Biochemist: How does an antibody grip a surface where greasy side chains sit among charges and exposed backbone? Covering the former helps, but burying polar groups without partners is costly. That is the problem on the HTH LytTR-type domain of the positive alginate biosynthesis regulatory protein from Pseudomonas aeruginosa.

The target is: ISARTRKGIELIPLEEVIFFIADHKYVTLRHAQGEVLLDEPLKALEDEFGERFVRIHRNALVARERIERLQRTPLGHFQLYLKGLDGDALTVSRRHVAGVRRLMHQ

The starting Fv is: VH: QVQLVQSGAEVKKPGASVKVSCKAFGYGFQLLPIHWVRQAPGQGLEWVGWIKPLDSKTNYAQKFQGRVTMTRDTSISTAYMELSRLRSDDTAVYYCARIPESPGLEDIWGQGTMVTVSS VL: DIQMTQSPSSVSASVGDRVTIACRASESEDSILNWYQQRPGKAPQLLIYAATTLQSGVPSRFSGSGSGTDFTLTINSLQPEDFATYYCQQLANETVTFGGGTKLEIK

Folding the sequences together gives this model.
């Protein structure tokens, strides 16, 4: 995937991508070495890369192969733990929880 | 690593509003909720609420329902807490914090913002 | 609302003493109980996660125990830097609740 960074255009192997998170005008791509900003809308990324990535929130796509566990916390958060995030987690929206669970049991 | 840096001290009159900011440094601002906790002088810790930066969803302690609004601006990695209709017993240090919900995660606290409400 | 009862409210102790602090929560299912230390003029700092797990860098003289509704923080062989206020905290029912705190003072 081609990404525009502060230092120029960067090619990032798709297998290194952990997640895409949308925020107003930008999508943040997280990969093994850091984060970059993309101009592409999240829907376009989902349409192009949907075989490798799953929508977990209206604002987030994650790499299917990096999903480790899903945990509901006492605060009512559904936290998705991903390989490569060093214990950090992403919130899964309630309507996407079932889909993520089905993926994890395949 | 994430750091949380808060806006400076505020002095307000009863009936006014205050808006405290909390800027995160380091990536991860959008991953986990930001909590607000206050502490009146000489008193214990009191949870105010949380906001999820990813989608702006919030939950407030019952005591603050109707008076508190939590927001965020992800373009500058900043969370906000606004408390309205201030009264003298709202005088406190207000902290923003990351409170762990999983093992191995470090808690992170802002330095605190003193809000003084006096006539 | 969740009720947290923390006792004692204050303790006077000497360096080398063993101190225990108790916390009782009104909710026991689907909850997490944590312990925080707060030194004067500082923000709180997480000491023990999920009743028993020491945070990185926390001395082994601190330990936590308990389950359900009854929890204990123990400090073995009290050191000068341990004189602080301690809070239990529960995550339950989508909310966070702190205990009233225990001020540990030098005798």
């Amino acid at each position: 995937i081609s990404a525009r960074t502060r230092k120029g255009i960067e090619l990032i192997p798709l297998e290194e991508v952990i997640f895409f998170i949308a925020d107003h005008k930008y999508v943040t791509l997280r990969h093994a070495q850091g984060e970059v900003l993309l101009d592409e809308p999240l829907k376009a990324l989902e349409d192009e890369f949907g075989e490798r990535f799953v929508r977990i929130h209206r604002n987030a796509l994650v790499a299917r192969e990096r999903i480790e566990r899903l945990q509901r916390t006492p605060l009512g958060h559904f936290q998705l733990y991903l390989k490569g995030l060093d214990g950090d987690a992403l919130t899964v929206s309630r309507r996407h929880v079932a889909g993520v669970r089905r993926l994890m049991h395949q | 690593q994430v750091q949380l840096v808060q806006s400076g001290a505020e002095v307000k009159k009863p009936g006014a509003s205050v808006k405290v900011s909390c800027k995160a440094f380091g990536y991860g601002f959008q991953l986990l909720p930001i909590h607000w906790v206050r502490q009146a002088p000489g008193q214990g810790l009191e949870w105010v609420g949380w906001i999820k930066p990813l989608d702006s969803k919030t939950n407030y302690a019952q005591k603050f329902q109707g008076r508190v609004t939590m927001t965020r601006d992800t373009s500058i990695s900043t969370a906000y807490m606004e408390l309205s209709r201030l009264r003298s017993d709202d005088t406190a240090v207000y902290y923003c914090a990351r409170i762990p919900e999983s093992p191995g995660l470090e808690d992170i606290w802002g330095q605190g913002t003193m809000v003084t409400v006096s006539s | 609302d969740i009720q947290m009862t923390q006792s004692p409210s204050s303790v006077s102790a000497s360096v080398g003493d063993r101190v225990t602090i108790a916390c009782r929560a009104s909710e026991s299912e689907d909850s997490i109980l944590n312990w925080y230390q707060q030194r004067p003029g500082k923000a709180p700092q997480l000491l023990i996660y999920a009743a028993t797990t020491l945070q990185s860098g926390v001395p082994s003289r601190f330990s936590g125990s308990g389950s359900g509704t009854d929890f204990t923080l123990t400090i073995n062989s009290l050191q000068p830097e341990d004189f602080a206020t301690y809070y239990c905290q529960q995550l339950a029912n989508e909310t966070v609740t702190f205990g009233g705190g225990t001020k540990l003072e030098i005798k």

Structural biologist: The structures are computed, so every effect on binding is a prediction too, not a measurement. Numbering runs sequentially along each chain. Antibody residues carry VH or VL; the rest belong to the target.

Biochemist: What happens with VH P33T + VL E94S?

Structural biologist: The mutant ranks about level with the start, which remains the baseline. In CDR-H1, threonine rests against H77 as proline does. In CDR-L3, serine keeps the backbone hydrogen bond to P74 and adds a bond to the L75 backbone, while VL V96 loses contact with L75.

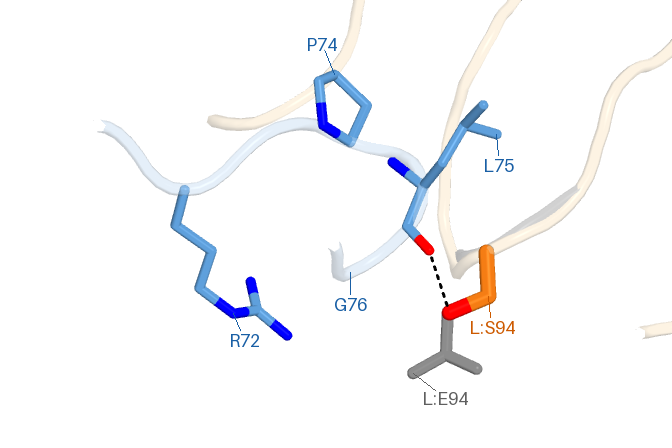
VL E94S near target R72, P74, L75 and G76, with the old side chain gray, the new one orange and the target blue. Here and below, any dashes link polar atoms that lie close in one sampled model; only those that persist from model to model count as bonds in the text.

Biochemist: And VH P33I?

Structural biologist: It comes out ahead in the prediction and becomes the baseline. Both residues lie against H77. Isoleucine may fit the ring better or ease proline's backbone constraint, but the contacts don't settle that.

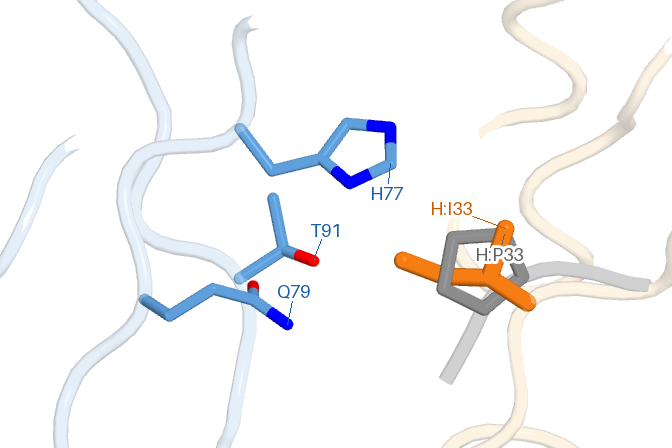
VH P33I with target H77, Q79 and T91.

Biochemist: What about VH S56G + VL E94M?

Structural biologist: The ranking is essentially unchanged, so the baseline stays. VH position 56, in CDR-H2, has no lasting contact either way. Methionine keeps the P74 backbone bond but gives up G76 and the salt bridge that glutamate makes with R72 in this baseline. The antibody also shifts on the target, complicating interpretation.

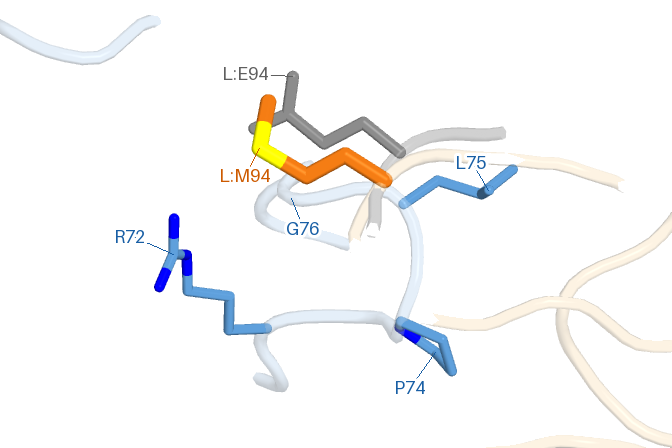
VL E94M with target R72, P74, L75 and G76.

Biochemist: How does VL S31Y + VL E94A fare?

Structural biologist: It ranks lower. The CDR-L1 serine grazes P74, and tyrosine finds no stable partner. Alanine only brushes L75, and the backbone bonds to P74 from VL positions 93 and 94 vanish. A loosened CDR-L3 is a plausible cause, though neither change is isolated.

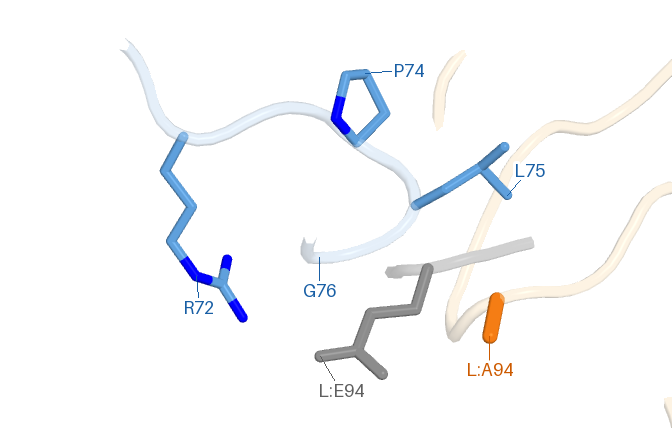
VL E94A with target R72, P74, L75 and G76.

Biochemist: And VH S56G + VL E94S?

Structural biologist: It roughly ties and isn't kept. Glycine, like the serine it replaces, makes no lasting contact. VL S94 retains the P74 bond and trades the R72 salt bridge and local packing for a hydrogen bond to the L75 backbone.

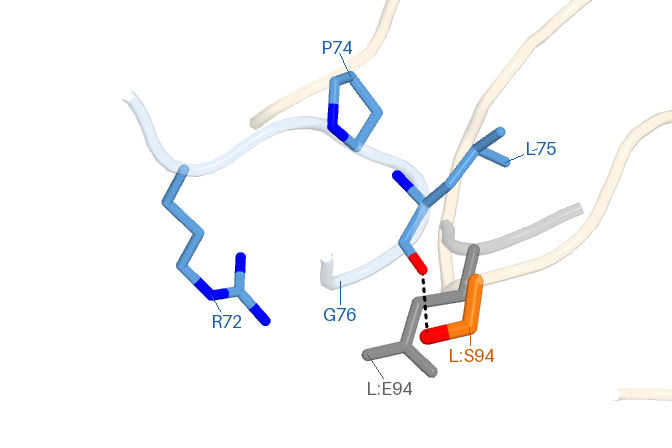
VL E94S with target R72, P74, L75 and G76.

Biochemist: What does VH K52N + VL T95Q do?

Structural biologist: It ranks far higher and is the new baseline. In CDR-H2, lysine merely leans on T91, whereas asparagine's short, neutral amide hydrogen-bonds to it. VL position 95 skims L75 before and after. VH Y27 also gains contact with G34, and the VH G28 backbone bonds to E35. The T91 bond is an attractive explanation, but the credit belongs to the pair.

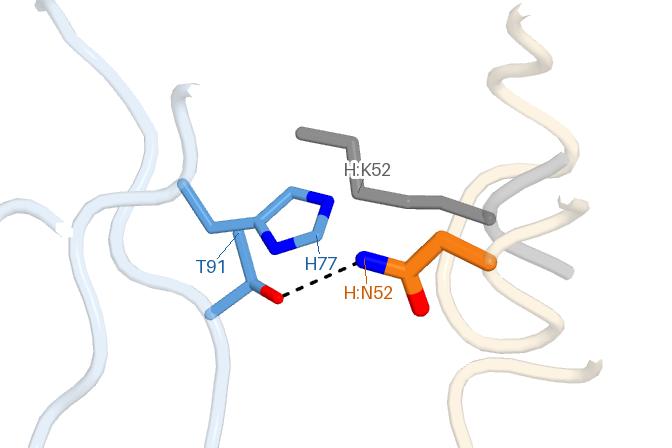
VH K52N with target H77 and T91.

Biochemist: What about VH Y27K in CDR-H1?

Structural biologist: The calculation has no real preference, so tyrosine stays. Its contacts with G34 and E35 give way to lysine lying against target R30, positive beside positive. The VH G28 bond to E35 goes too. Why this costs so little is unclear.

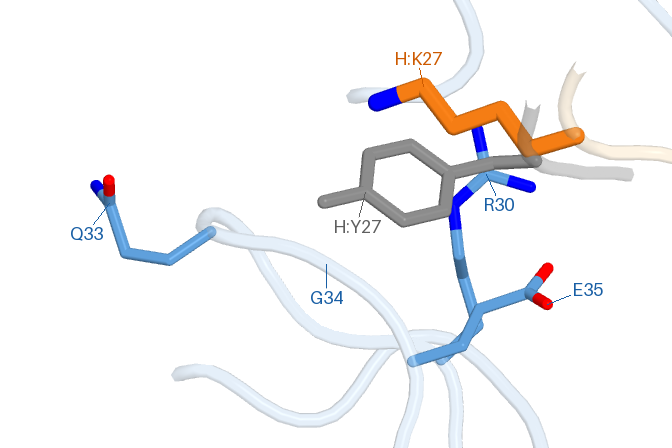
VH Y27K with target R30, Q33, G34 and E35.

Biochemist: And VL E94M alone?

Structural biologist: That comes out behind in the prediction. Methionine preserves the contacts with P74, L75 and G76 but cannot form the R72 salt bridge. That may contribute, although its loss is tolerated in earlier mutants, and here CDR-H1 also lets go of G34 and E35.

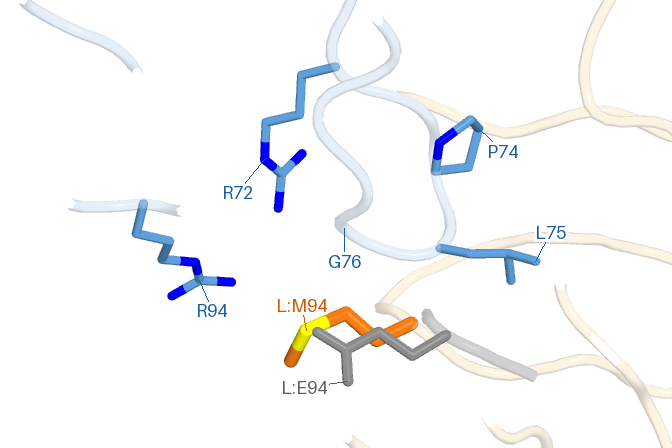
VL E94M with target R72, P74, L75, G76 and R94.

Biochemist: How about VH Q30L + VL E29K?

Structural biologist: It ranks about the same, and the baseline holds. In CDR-H1, leucine keeps glutamine's contact with I21 and also reaches D23, though neighboring residues lose contacts. The charge reversal in CDR-L1 has no consistent target partner before or after.

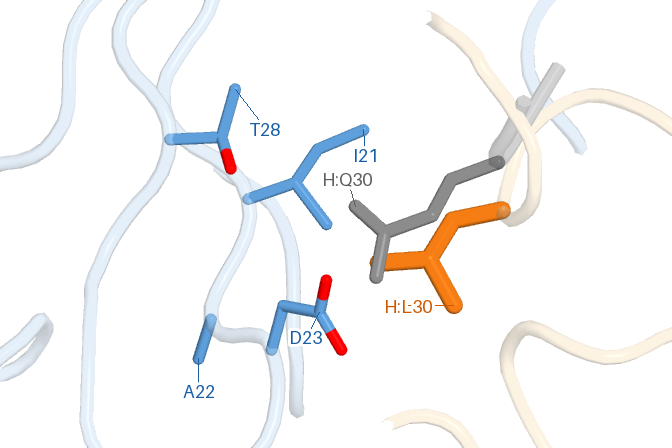
VH Q30L with target I21, A22, D23 and T28.

Biochemist: What comes of VH P53A?

Structural biologist: It is slightly favored by the calculation and is carried forward. Neither residue holds a contact with the target, so the interface offers no direct explanation. Alanine might let CDR-H2 settle more comfortably.

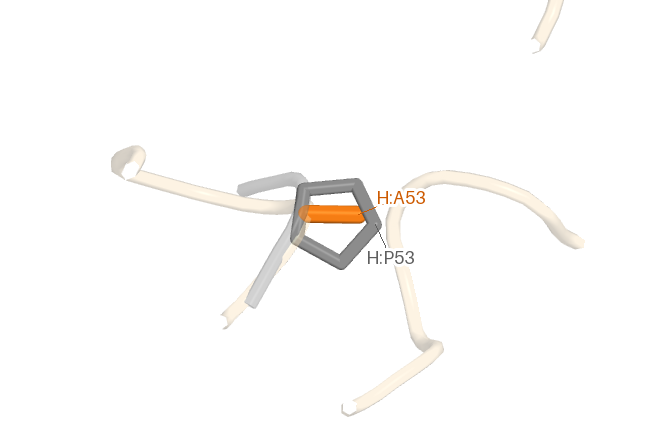
VH P53A, with no target residue close enough to be drawn.

Biochemist: And VL E94V?

Structural biologist: It comes out even, so glutamate stays. In this baseline glutamate lacks the R72 salt bridge. Valine keeps the P74 backbone bond and L75 packing but loses G76, while elsewhere VH R72 pairs with D23.

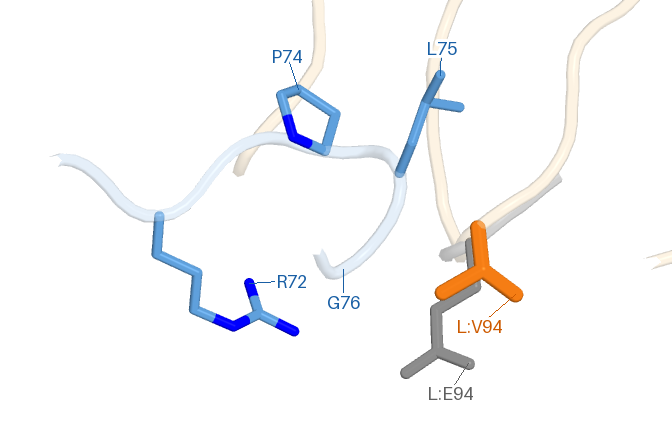
VL E94V with target R72, P74, L75 and G76.

Biochemist: What about VL E94S by itself?

Structural biologist: The calculation disfavors it. Serine holds P74 and adds a bond to the L75 backbone, but no longer lies against G76, and VH Y27 leaves G34 and E35. Valine also loses G76 and ties, so that loss alone cannot explain this.

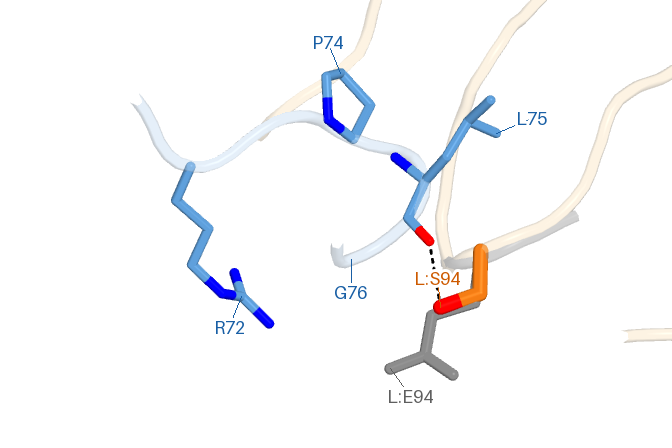
VL E94S with target R72, P74, L75 and G76.

Biochemist: And next door, VL N93G?

Structural biologist: This mutant ranks lower, although the backbone bond to P74 survives. Glycine's flexibility may make the loop costlier to order. VH K57 also approaches target R94, a possible repulsion.

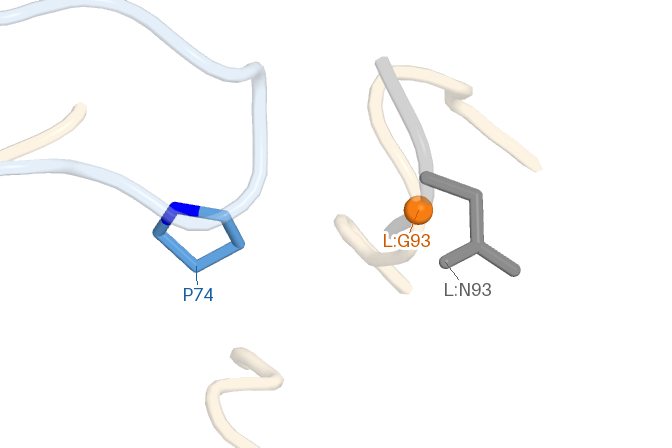
VL N93G with target P74.

Biochemist: How does VH Y27H + VL E94N compare?

Structural biologist: It is about level and isn't adopted. Histidine, smaller than tyrosine, keeps E35 but not G34. Asparagine maintains the P74 and L75 contacts, and replaces packing against G76 with a hydrogen bond to its backbone.

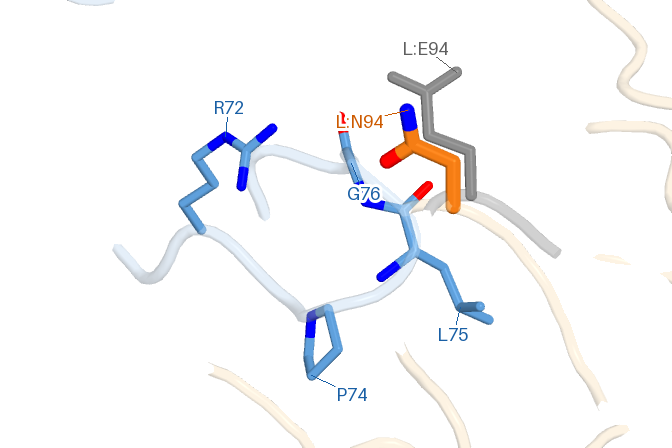
VL E94N with target R72, P74, L75 and G76.

Biochemist: In CDR-H3, what about VH E101L + VH S102I?

Structural biologist: The pair falls behind in the prediction. Leucine still touches T73 but loses glutamate's hydrogen bond to it, along with the L75 contact. Isoleucine keeps serine's contact with Y81 and adds G87. Depriving the T73 hydroxyl of a partner may be the cost, but either change could be responsible.

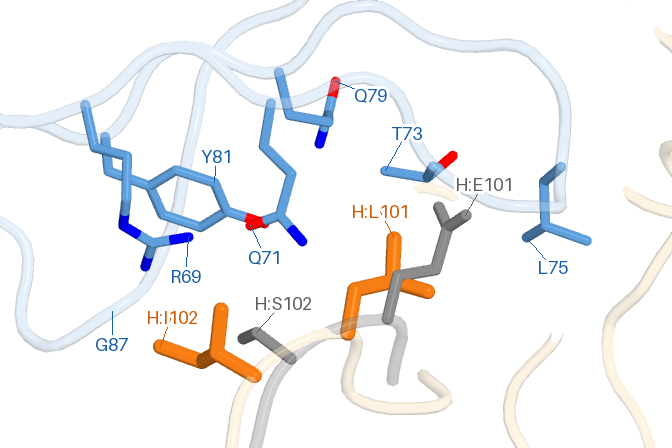
VH E101L + VH S102I with target residues including T73, L75, Y81 and G87.

Biochemist: And VL D30N + VL E94M?

Structural biologist: It is disfavored by the calculation. The CDR-L1 aspartate grazes P74, and asparagine only skims R72 through P74. Methionine keeps P74 and L75 but loses G76. Across the interface, VH L54 loses I21 and its backbone bond to N59, so the cause may not be local.

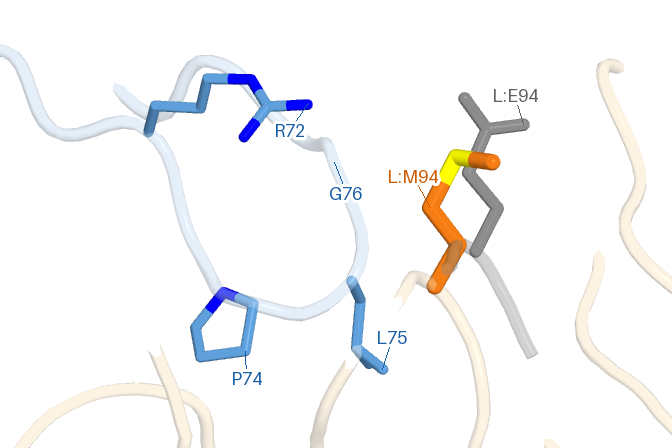
VL E94M with target R72, P74, L75 and G76.

Biochemist: What does VH E101Q do?

Structural biologist: The ranking hardly moves, and the baseline stands. Glutamine reproduces glutamate's hydrogen bond to T73 and its packing against T73 and L75, suggesting that the charge is dispensable here.

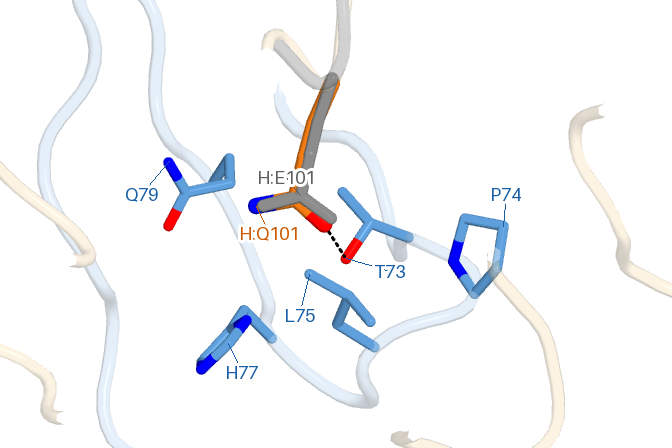
VH E101Q with target T73, P74, L75, H77 and Q79.

Biochemist: And VL E94S + VL Q95L?

Structural biologist: It ranks below the baseline. Serine again gains the L75 backbone bond and loses G76, while leucine, like glutamine, only brushes L75. Since VL E94S alone is disfavored, leucine need not be at fault.

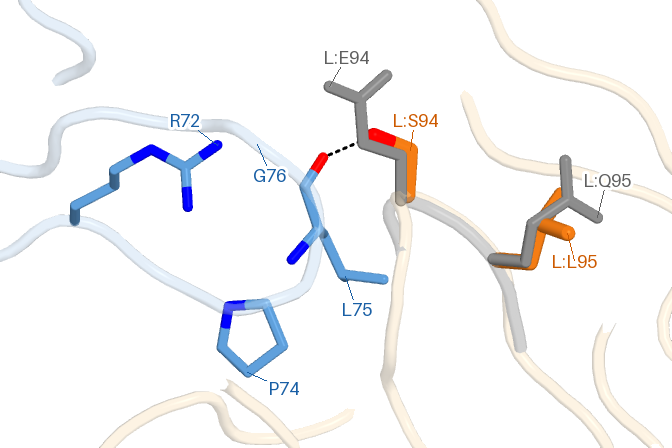
VL E94S + VL Q95L with target R72, P74, L75 and G76.

Biochemist: Which design leads overall?

Structural biologist: The one carrying VH P33I + VH K52N + VH P53A + VL T95Q. It ranks far higher than the start, and its interface is predicted with confidence.

Its sequence is: VH: QVQLVQSGAEVKKPGASVKVSCKAFGYGFQLLIIHWVRQAPGQGLEWVGWINALDSKTNYAQKFQGRVTMTRDTSISTAYMELSRLRSDDTAVYYCARIPESPGLEDIWGQGTMVTVSS VL: DIQMTQSPSSVSASVGDRVTIACRASESEDSILNWYQQRPGKAPQLLIYAATTLQSGVPSRFSGSGSGTDFTLTINSLQPEDFATYYCQQLANEQVTFGGGTKLEIK

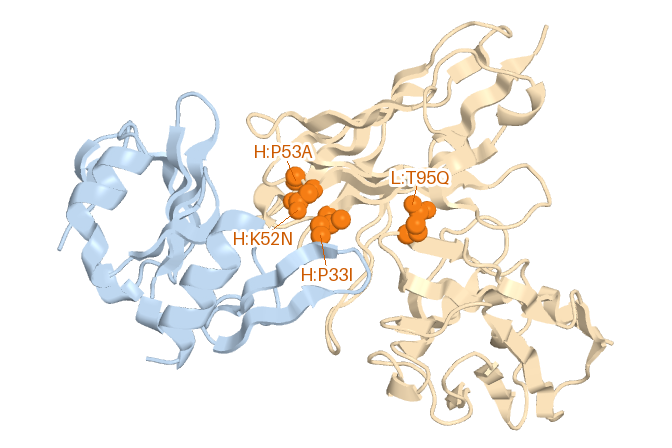
The whole final complex, target pale blue and binder pale orange, with side chains that differ from the start as orange spheres.

Biochemist: So what does this target want from a binder?

Structural biologist: The predictions favor nonpolar packing interspersed with well-placed polar partners. VH L31 covers F19 and L90, VH L54 lies against I21 and H57, and VH I33 and VH W50 meet H77. Around them, VH N52 hydrogen-bonds to T91, VH D55 to H57 and framework VH T74 to D23, while VH R98 pairs with D88. The preferred choices are isoleucine at VH 33, asparagine at VH 52 together with glutamine at VL 95, and, slightly, alanine at VH 53. At VH 101, either an acid or an amide can partner T73.

The light chain holds the P74 and L75 loop through nonpolar VL I32 and VL L91 and the backbones of VL N93 and VL E94. No replacement tried at VL 94 comes out ahead of glutamate, though valine ties. The predictions argue against serine or methionine there as single changes, glycine at VL 93, and making VH 101 and 102 hydrophobic together.